Designing an antibody against the acidic edge of a DUF4387 protein

A protein surface rich in carboxylates poses a chemical problem. Its charges are well solvated, so a binder that covers them has to replace the water it displaces with suitable partners. The site considered here, on a DUF4387 domain-containing protein from Hippea, complicated matters by mixing its acids with basic residues, hydrophobic side chains and a strand whose backbone was available for hydrogen bonding. All structures and binding outcomes described below were predicted by computation, not measured.

The target sequence, possibly one domain of the full protein, was: MRLKEAVKVLRSKNAGVWHITIDIVFKSEELYERAKLRLNRDFFKKLYKREDLMYFECDGINTLKVSFLRDASAGSLSDTDCLGANFYIPLLDVEI

The binder was an antibody Fv, and it started as: VH: EVQLLESGGGLVQPGGSLRLSCAASGFPLGLRALSWVRQAPGKGLEWVSTISSGGGDTYDAESVKGRFTISRDNSKNTLYLQMNSLRAEDTAVYYCAKVKKIKIGDLVHRWFDPWGQGTLVTVSS VL: QSALTQPRSVSGSPGQSVTISCTGTRSDVGGLTFVSWYQQHPGKAPKVIIYDTSTRPSGVPDRFSGSKSGNTASLTISGLQAEDEADYYCSATHGDEDLFGGGTKVTVL

This is the structural model for those sequences.
Amino acid sequence: MRLKEAVKVLRSKNAGVWHITIDIVFKSEELYERAKLRLNRDFFKKLYKREDLMYFECDGINTLKVSFLRDASAGSLSDTDCLGANFYIPLLDVEI
Amino acid sequence: EVQLLESGGGLVQPGGSLRLSCAASGFPLGLRALSWVRQAPGKGLEWVSTISSGGGDTYDAESVKGRFTISRDNSKNTLYLQMNSLRAEDTAVYYCAKVKKIKIGDLVHRWFDPWGQGTLVTVSS
Amino acid sequence: QSALTQPRSVSGSPGQSVTISCTGTRSDVGGLTFVSWYQQHPGKAPKVIIYDTSTRPSGVPDRFSGSKSGNTASLTISGLQAEDEADYYCSATHGDEDLFGGGTKVTVL
Repeated sequence: MRLKEAVKVLRSKNAGVWHITIDIVFKSEELYERAKLRLNRDFFKKLYKREDLMYFECDGINTLKVSFLRDASAGSLSDTDCLGANFYIPLLDVEI
Repeated sequence: EVQLLESGGGLVQPGGSLRLSCAASGFPLGLRALSWVRQAPGKGLEWVSTISSGGGDTYDAESVKGRFTISRDNSKNTLYLQMNSLRAEDTAVYYCAKVKKIKIGDLVHRWFDPWGQGTLVTVSS
Repeated sequence: QSALTQPRSVSGSPGQSVTISCTGTRSDVGGLTFVSWYQQHPGKAPKVIIYDTSTRPSGVPDRFSGSKSGNTASLTISGLQAEDEADYYCSATHGDEDLFGGGTKVTVL
């Protein structure tokens, strides 16, 4: 099953000027727990190539969250995604 | 709906042994850490023991360490508590509970949801 | 020495608010970071009503609220109803152990 099929929310956004936050809200507790067997801190670090990636689990709302530093600050000349809205895209087809 | 059902409680003499079971329905137990929490008659709640989702790590309250052994059989969807060298102060209703958590980096907060109905263990001569 | 201290009892009339405190009092516990609250009716299993200090699980009425200030967490029951008469326990994580307060009996007058 692909991740996009298991979630009710999969989005990214800016967290201030220098950070991205990605929220992953699952459709059910079972899908959330199955996803955690593969989607852990090391998985996200490897996918986004960030050693300082912050990893968050909230069992109460079936949610995984990650936060990390951007390569370019929001709105700078080298910024290709000024709202931080497309950082979730590599997750869409991840198999869980 | 997740349901937890404890069994195996009863009357036992001091120094005796008893094995409690907790069967789950509506959720594969192997996906989550599980705990035993007890309550002596008329008293408050006391955490007893916790086992990790895979069963590789166990944690026991000091009051039961060396006497009680938590274990799980994920193929049978069942949690166990082996109680040895029982004492009168072990008299309690024993609940099993599913452990939920919030994890922020290394910071962890745990809570218990849901709980079973409990099984009474009475240690008396 | 209790790890978490709660009042033994509180009471209120229907429609009033009551507040139950939970204070980290054992020297090795330190400050409370996150707290959960459990409701237990006589003869029944406990049920979580607040986790993560202030979050209600699905199905818990919004008259239950939780907060924390310093080393003290609080559970507030507003619009008190007869069915709220129960024992209430706070809980906190401390390393590999889970701590419970001594419990508070709520009486609806």

Binder residues carry the prefix HC or LC for the heavy or light chain, and all others belong to the target. Numbering runs sequentially along each chain and follows no antibody scheme.

At the outset, the antibody's CDR-H3 loop lay along the target strand running from M54 to C58 and the loop just beyond it. HC K101, HC K103 and HC G105 made backbone-to-backbone hydrogen bonds with D59, E57 and Y55, respectively. HC R32 formed salt bridges with D59 and the helical residues E29 and E33, while HC K98 also paired with E29. Each round tested a mutation on the working design, meaning the best design so far.

The first round tried HC K101S, in CDR-H3, which was predicted to impair binding. The lysine had formed a salt bridge with E57, despite lying near the like charge of K36. Serine kept the backbone hydrogen bonds to D59 but lost the bridge. HC K103 took up pairing with E57, and HC F27 lost contact with E29. The lysine's attraction to the acid apparently outweighed any repulsion from K36, and it stayed.

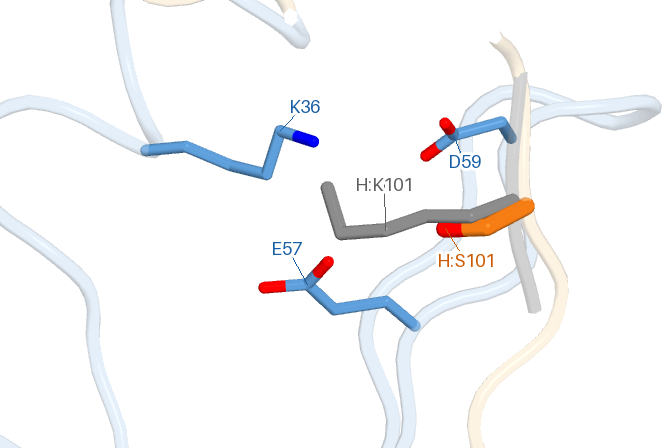
HC K101S is shown near K36, E57 and D59, with the old side chain in gray, the new one in orange and the target's residues in blue. In every panel, a dashed line is a polar contact in that particular model; a bond that most other predictions lack is treated as absent in the text.

With HC K103Y in place, the binder was predicted to fall far short of the working design. This CDR-H3 lysine had rested against E57 while the two backbones hydrogen-bonded. The tyrosine variant gave no reliable model of the complex, so its contacts could not be read. One inference was that a flexible, positive chain suited this acidic neighbor better than a bulky ring.

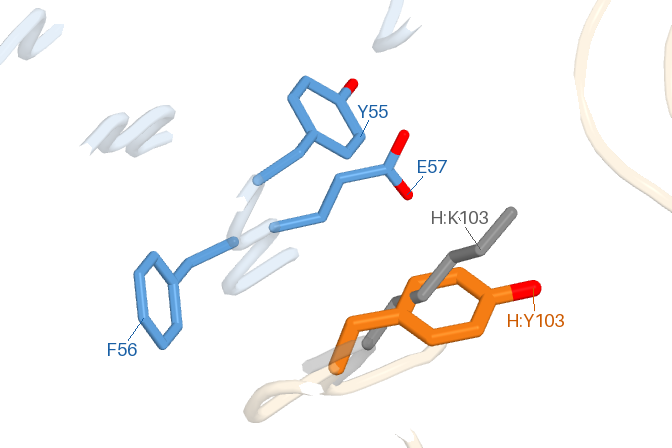
HC K103Y is shown with the target's Y55, F56 and E57.

Next came HC G105A, further along CDR-H3, which weakened computed binding. Glycine had made a backbone hydrogen bond with Y55, whereas alanine only grazed that residue. The added methyl group may have shifted the backbone while offering no polar interaction in return.

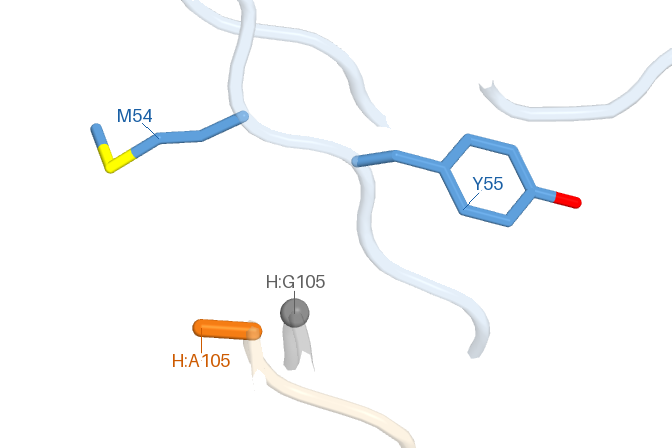
HC G105A is shown beside the target's M54 and Y55.

It seemed from the prediction that HC G105K bound far less strongly than the working design. In place of glycine's backbone bond to Y55, there was no trustworthy arrangement to inspect. A long, positive side chain may have been a poor fit at this end of the site, which included R41, but that remained conjecture.

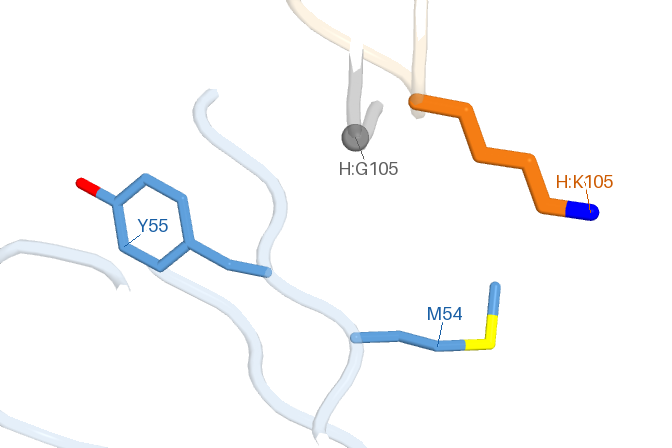
HC G105K is shown beside the target's M54 and Y55.

Judged against the working design, the HC K101W variant had a much looser predicted hold on the target. Tryptophan could not reproduce the lysine's salt bridge with E57, and it put a large ring system at a position whose backbone had bonded to D59. The complex could not be modelled with confidence, so the costs of lost charge and added bulk could not be separated.

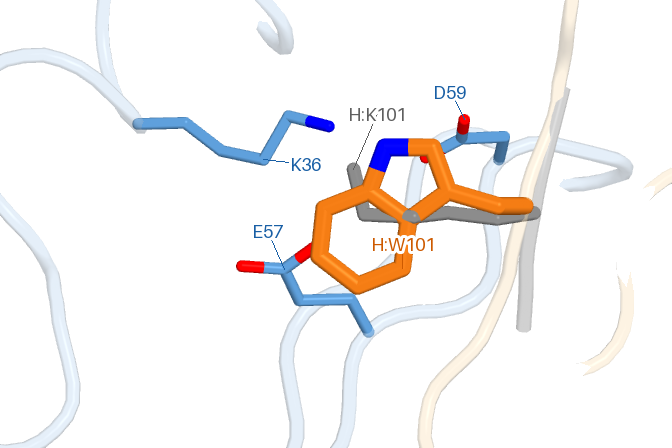
The HC K101W variant is laid onto the earlier design's pose, near the target's K36, E57 and D59.

HC I104P was predicted to impair binding severely. The isoleucine had packed against F56, between two CDR-H3 residues that hydrogen-bonded to the target strand. No dependable pose emerged for the variant. Proline restricts backbone rotation and lacks an amide hydrogen, so it may have disrupted the shape needed to lie along that strand.

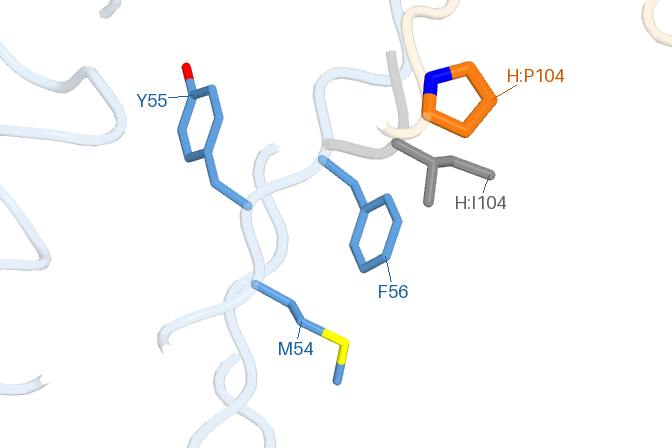
HC I104P is shown with the target's M54, Y55 and F56.

With HC K100R in place, again in CDR-H3, the binder appeared in the calculation to underperform the working design. Lysine had packed against D59. Arginine kept that contact and added a salt bridge with E29, so the contacts did not explain the loss. E29 had already been paired with HC R32 and HC K98, and another positive partner may have had little to offer.

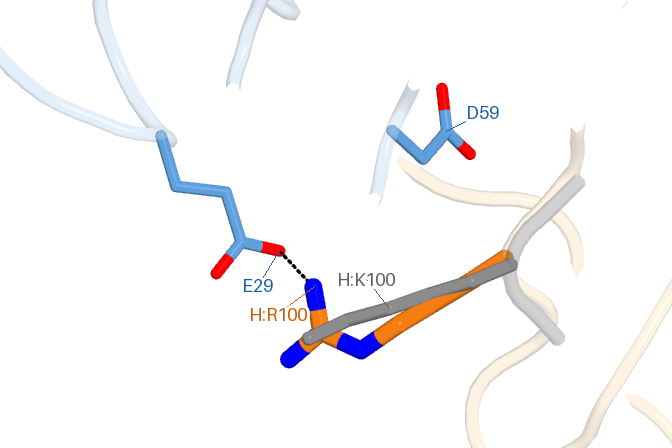
HC K100R is shown with the target's E29 and D59.

The following round moved to CDR-L3, where LC H94V left predicted binding as it was. Neither histidine nor valine made a consistent contact with the target, which fitted the lack of effect. The mutation was not kept.

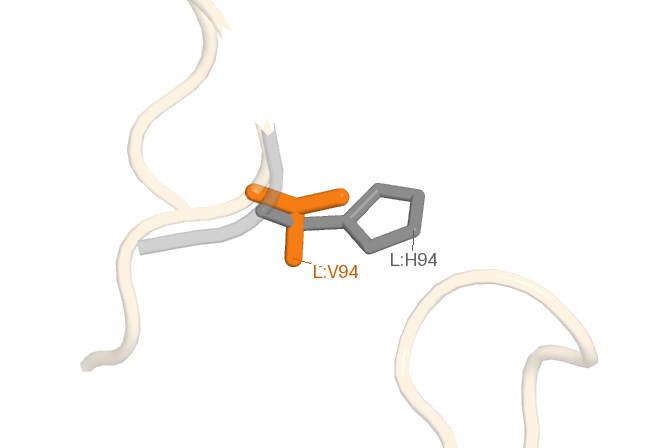
LC H94V is shown with no target residue close enough to be drawn.

It seemed that the HC I104F variant bound about as strongly as the working design in the model. Phenylalanine preserved the isoleucine's packing on F56 and reached M54 as well, but the backbone hydrogen bond between HC G105 and Y55 disappeared. The extra hydrophobic contact and the lost bond may have cancelled out. Isoleucine stayed.

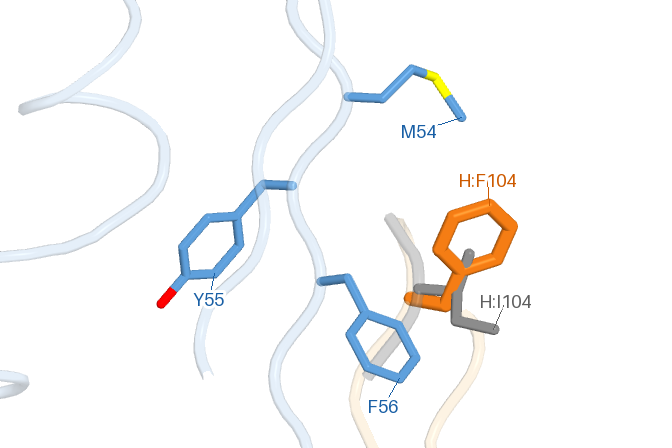
HC I104F is shown with the target's M54, Y55 and F56.

Judged against the working design, HC K101Y gave a far looser predicted hold. Like tryptophan, tyrosine removed the charge that had paired with E57 and yielded no credible pose. Three uncharged replacements had now fared poorly, the aromatic ones worst, suggesting that this position beside E57 and D59 favored a slender, positive side chain.

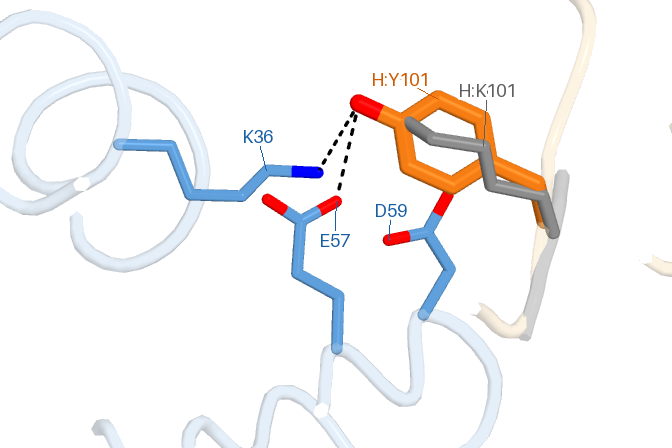
HC K101Y is shown near the target's K36, E57 and D59.

HC H109F, in CDR-H3, was predicted to improve binding. Neither the histidine nor the phenylalanine touched the target consistently. Elsewhere, HC K101 gained a salt bridge with D59, while HC F27 lost its packing on E29. Any benefit was therefore probably indirect, perhaps through the way the ring supported the loop, although the contacts did not establish a mechanism. This variant became the working design.

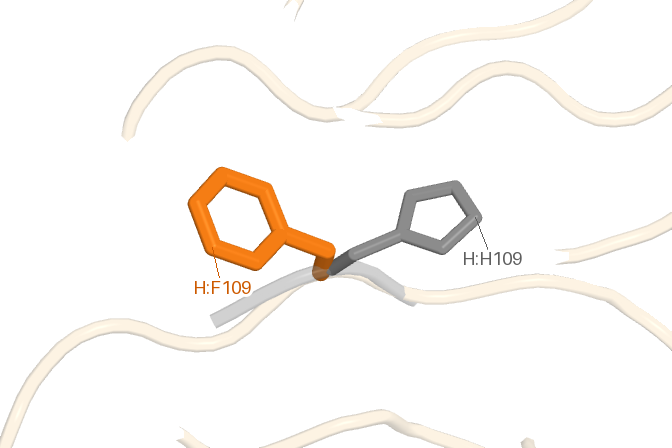
HC H109F is shown with no target residue close enough to be drawn.

With HC L31F added in CDR-H1, the binder was predicted to match the working design. Leucine had by then been packing against E33 and R34 on the target helix, and phenylalanine touched only E33. HC R32 also came close to the like charge of K36. The larger ring seemed to gain nothing on this polar surface, and leucine was retained.

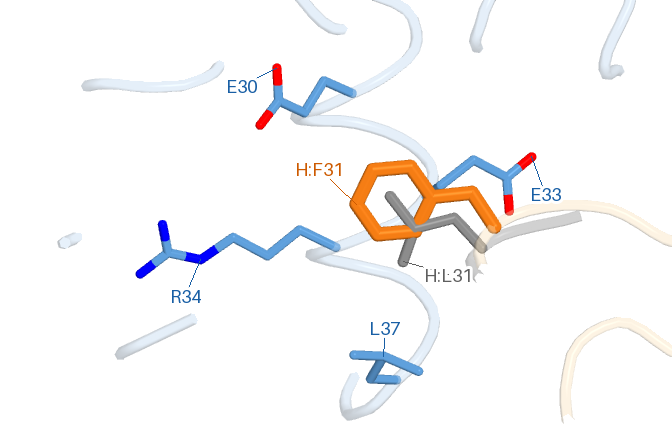
HC L31F is shown with the target's E30, E33, R34 and L37.

Back in CDR-H3, HC I102L strengthened computed binding. The isoleucine, which had packed on F56 and C58 at the start, only brushed E57 in the working design. Leucine packed against C58. The two residues are isomers, so the gain probably came from shape, with the branch point one carbon further from the backbone. The mutation was carried forward alongside HC H109F.

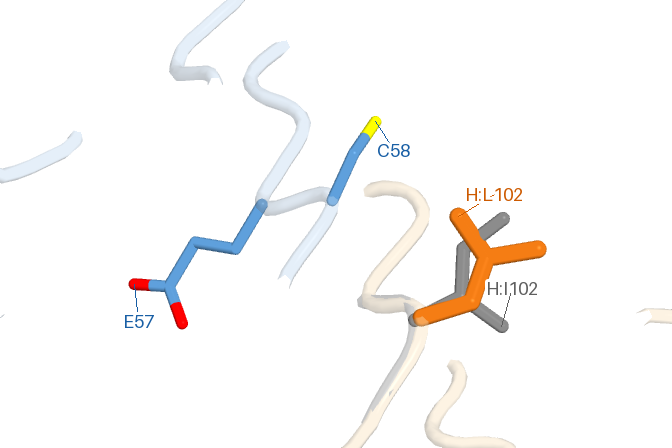
HC I102L is shown with the target's E57 and C58.

It seemed from the prediction that HC G105N bound more strongly than the working design. Asparagine preserved glycine's backbone bond with Y55, added hydrogen bonds to R41 and to the Y55 backbone, and packed against R41 and M54. These gains apparently outweighed the loss of a salt bridge between HC D106 and R41 and of a hydrogen bond from LC Y51 to the G60 backbone. A short, neutral amide can both donate and accept hydrogen bonds, which may explain why it suited a place where alanine and lysine had not. It joined the working design.

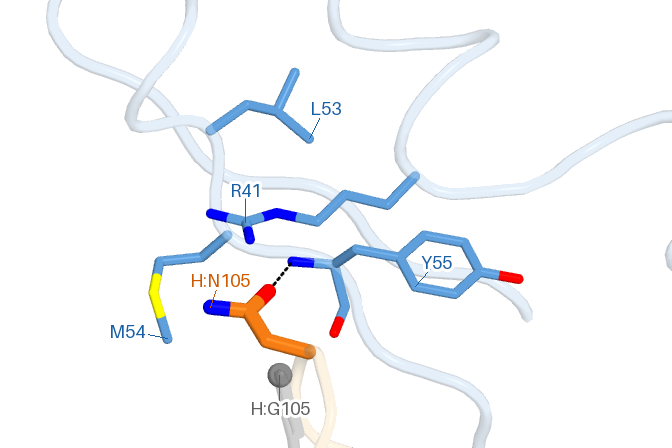
HC G105N is shown with the target's R41, L53, M54 and Y55.

Judged against that working design, the HC K103W variant had a much looser computed hold. Tryptophan kept both the lysine's backbone bond and its packing with E57, but the surroundings shifted. HC K101 lost its salt bridge with D59, and HC N105 stopped packing on R41. HC D106 regained its bridge to R41, and HC L31 traded E30 for L37. As with tyrosine, the ring may have been too bulky, or the positive charge may have been missed.

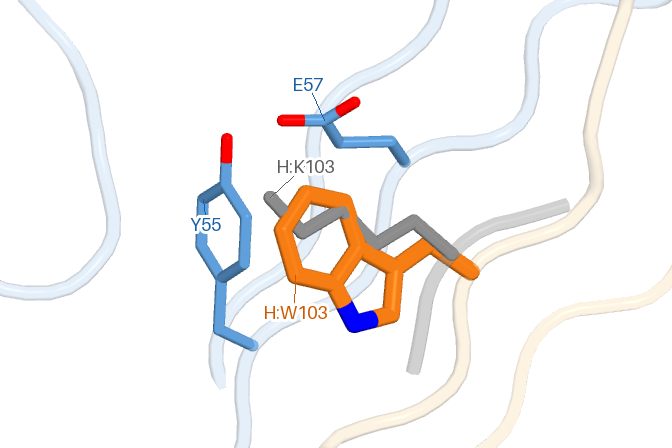
HC K103W is shown with the target's Y55 and E57.

HC L102M was predicted to make no appreciable difference to binding. In the current model, leucine made only glancing contact with E57 and C58, whereas methionine packed on C58. That closer contact brought no advantage, so touching C58 was unlikely to be the whole explanation for leucine's earlier gain. Leucine stayed.

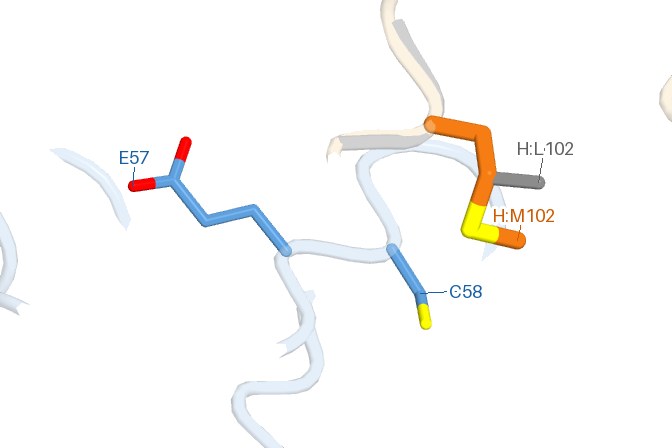
HC L102M is shown with the target's E57 and C58.

With HC I104N in place, the binder was predicted to underperform the working design by a wide margin. Asparagine still lay against F56, but HC K101 lost its salt bridges with both E57 and D59, and HC N105 lost contact with M54. A polar amide was probably a poor substitute for isoleucine against the aromatic ring, and the disturbance seemed to spread along the loop.

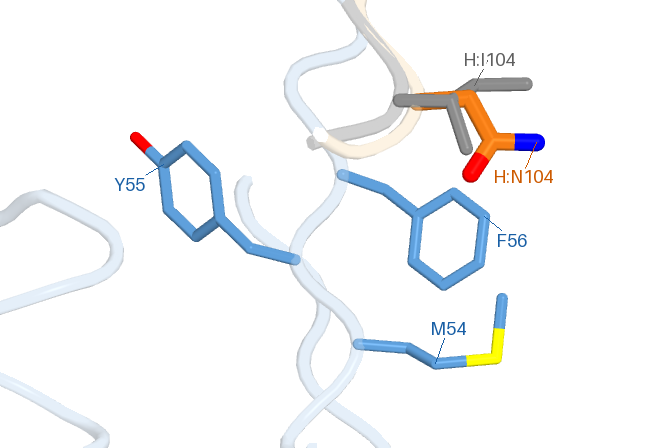
HC I104N is shown with the target's M54, Y55 and F56.

Another CDR-H3 mutation, HC K100L, left computed binding essentially unchanged. Leucine packed against D59 just as lysine had. Together with the arginine result, this suggested that the position contributed through packing and had little need of a charge. The mutation was not adopted.

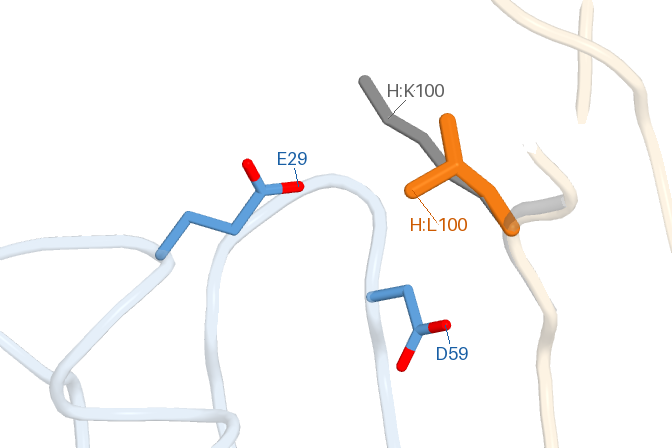
HC K100L is shown with the target's E29 and D59.

The best design overall carried HC I102L, HC G105N and HC H109F, all in CDR-H3. It was predicted to bind far better than the starting antibody, and its interface was modelled with confidence.

Its sequence was: VH: EVQLLESGGGLVQPGGSLRLSCAASGFPLGLRALSWVRQAPGKGLEWVSTISSGGGDTYDAESVKGRFTISRDNSKNTLYLQMNSLRAEDTAVYYCAKVKKLKINDLVFRWFDPWGQGTLVTVSS VL: QSALTQPRSVSGSPGQSVTISCTGTRSDVGGLTFVSWYQQHPGKAPKVIIYDTSTRPSGVPDRFSGSKSGNTASLTISGLQAEDEADYYCSATHGDEDLFGGGTKVTVL

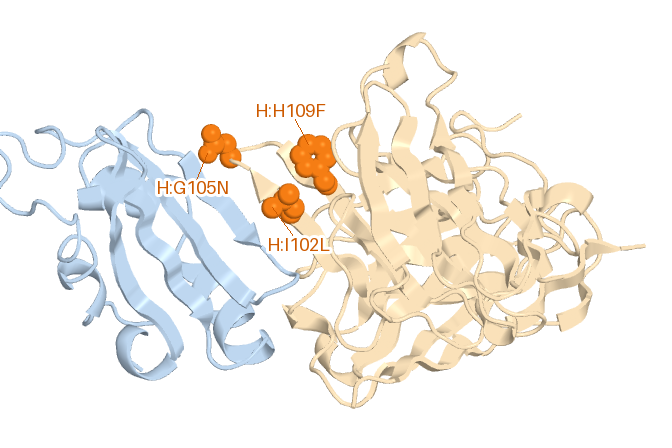
The whole final complex is shown with the target in pale blue, the binder in pale orange and the side chains that differ from the start as orange spheres.

For this target, the predictions favored a CDR-H3 loop whose backbone hydrogen-bonded to Y55, E57 and D59, with side chains matched to each stretch of the site. The acidic part called for lysine at HC 101, bridging E57 and D59, and lysine was also preferred at HC 103. HC R32 and HC K98 supplied further salt bridges, and HC W111 and LC Y51 packed on G60, though none of these four was varied. F56 called for a hydrophobic partner at HC 104, either isoleucine or phenylalanine, while R41 and the Y55 backbone suited asparagine at HC 105. Leucine or methionine served at HC 102, and phenylalanine was favored at HC 109, apparently without touching the target.

The predictions argued against removing the charge at HC 101, placing aromatic rings at HC 101 or HC 103, putting proline or asparagine at HC 104, and using alanine or lysine at HC 105. Nor did they reward every added contact with an acid: at HC 100, neutral leucine did as well as lysine, while arginine did worse despite its extra salt bridge.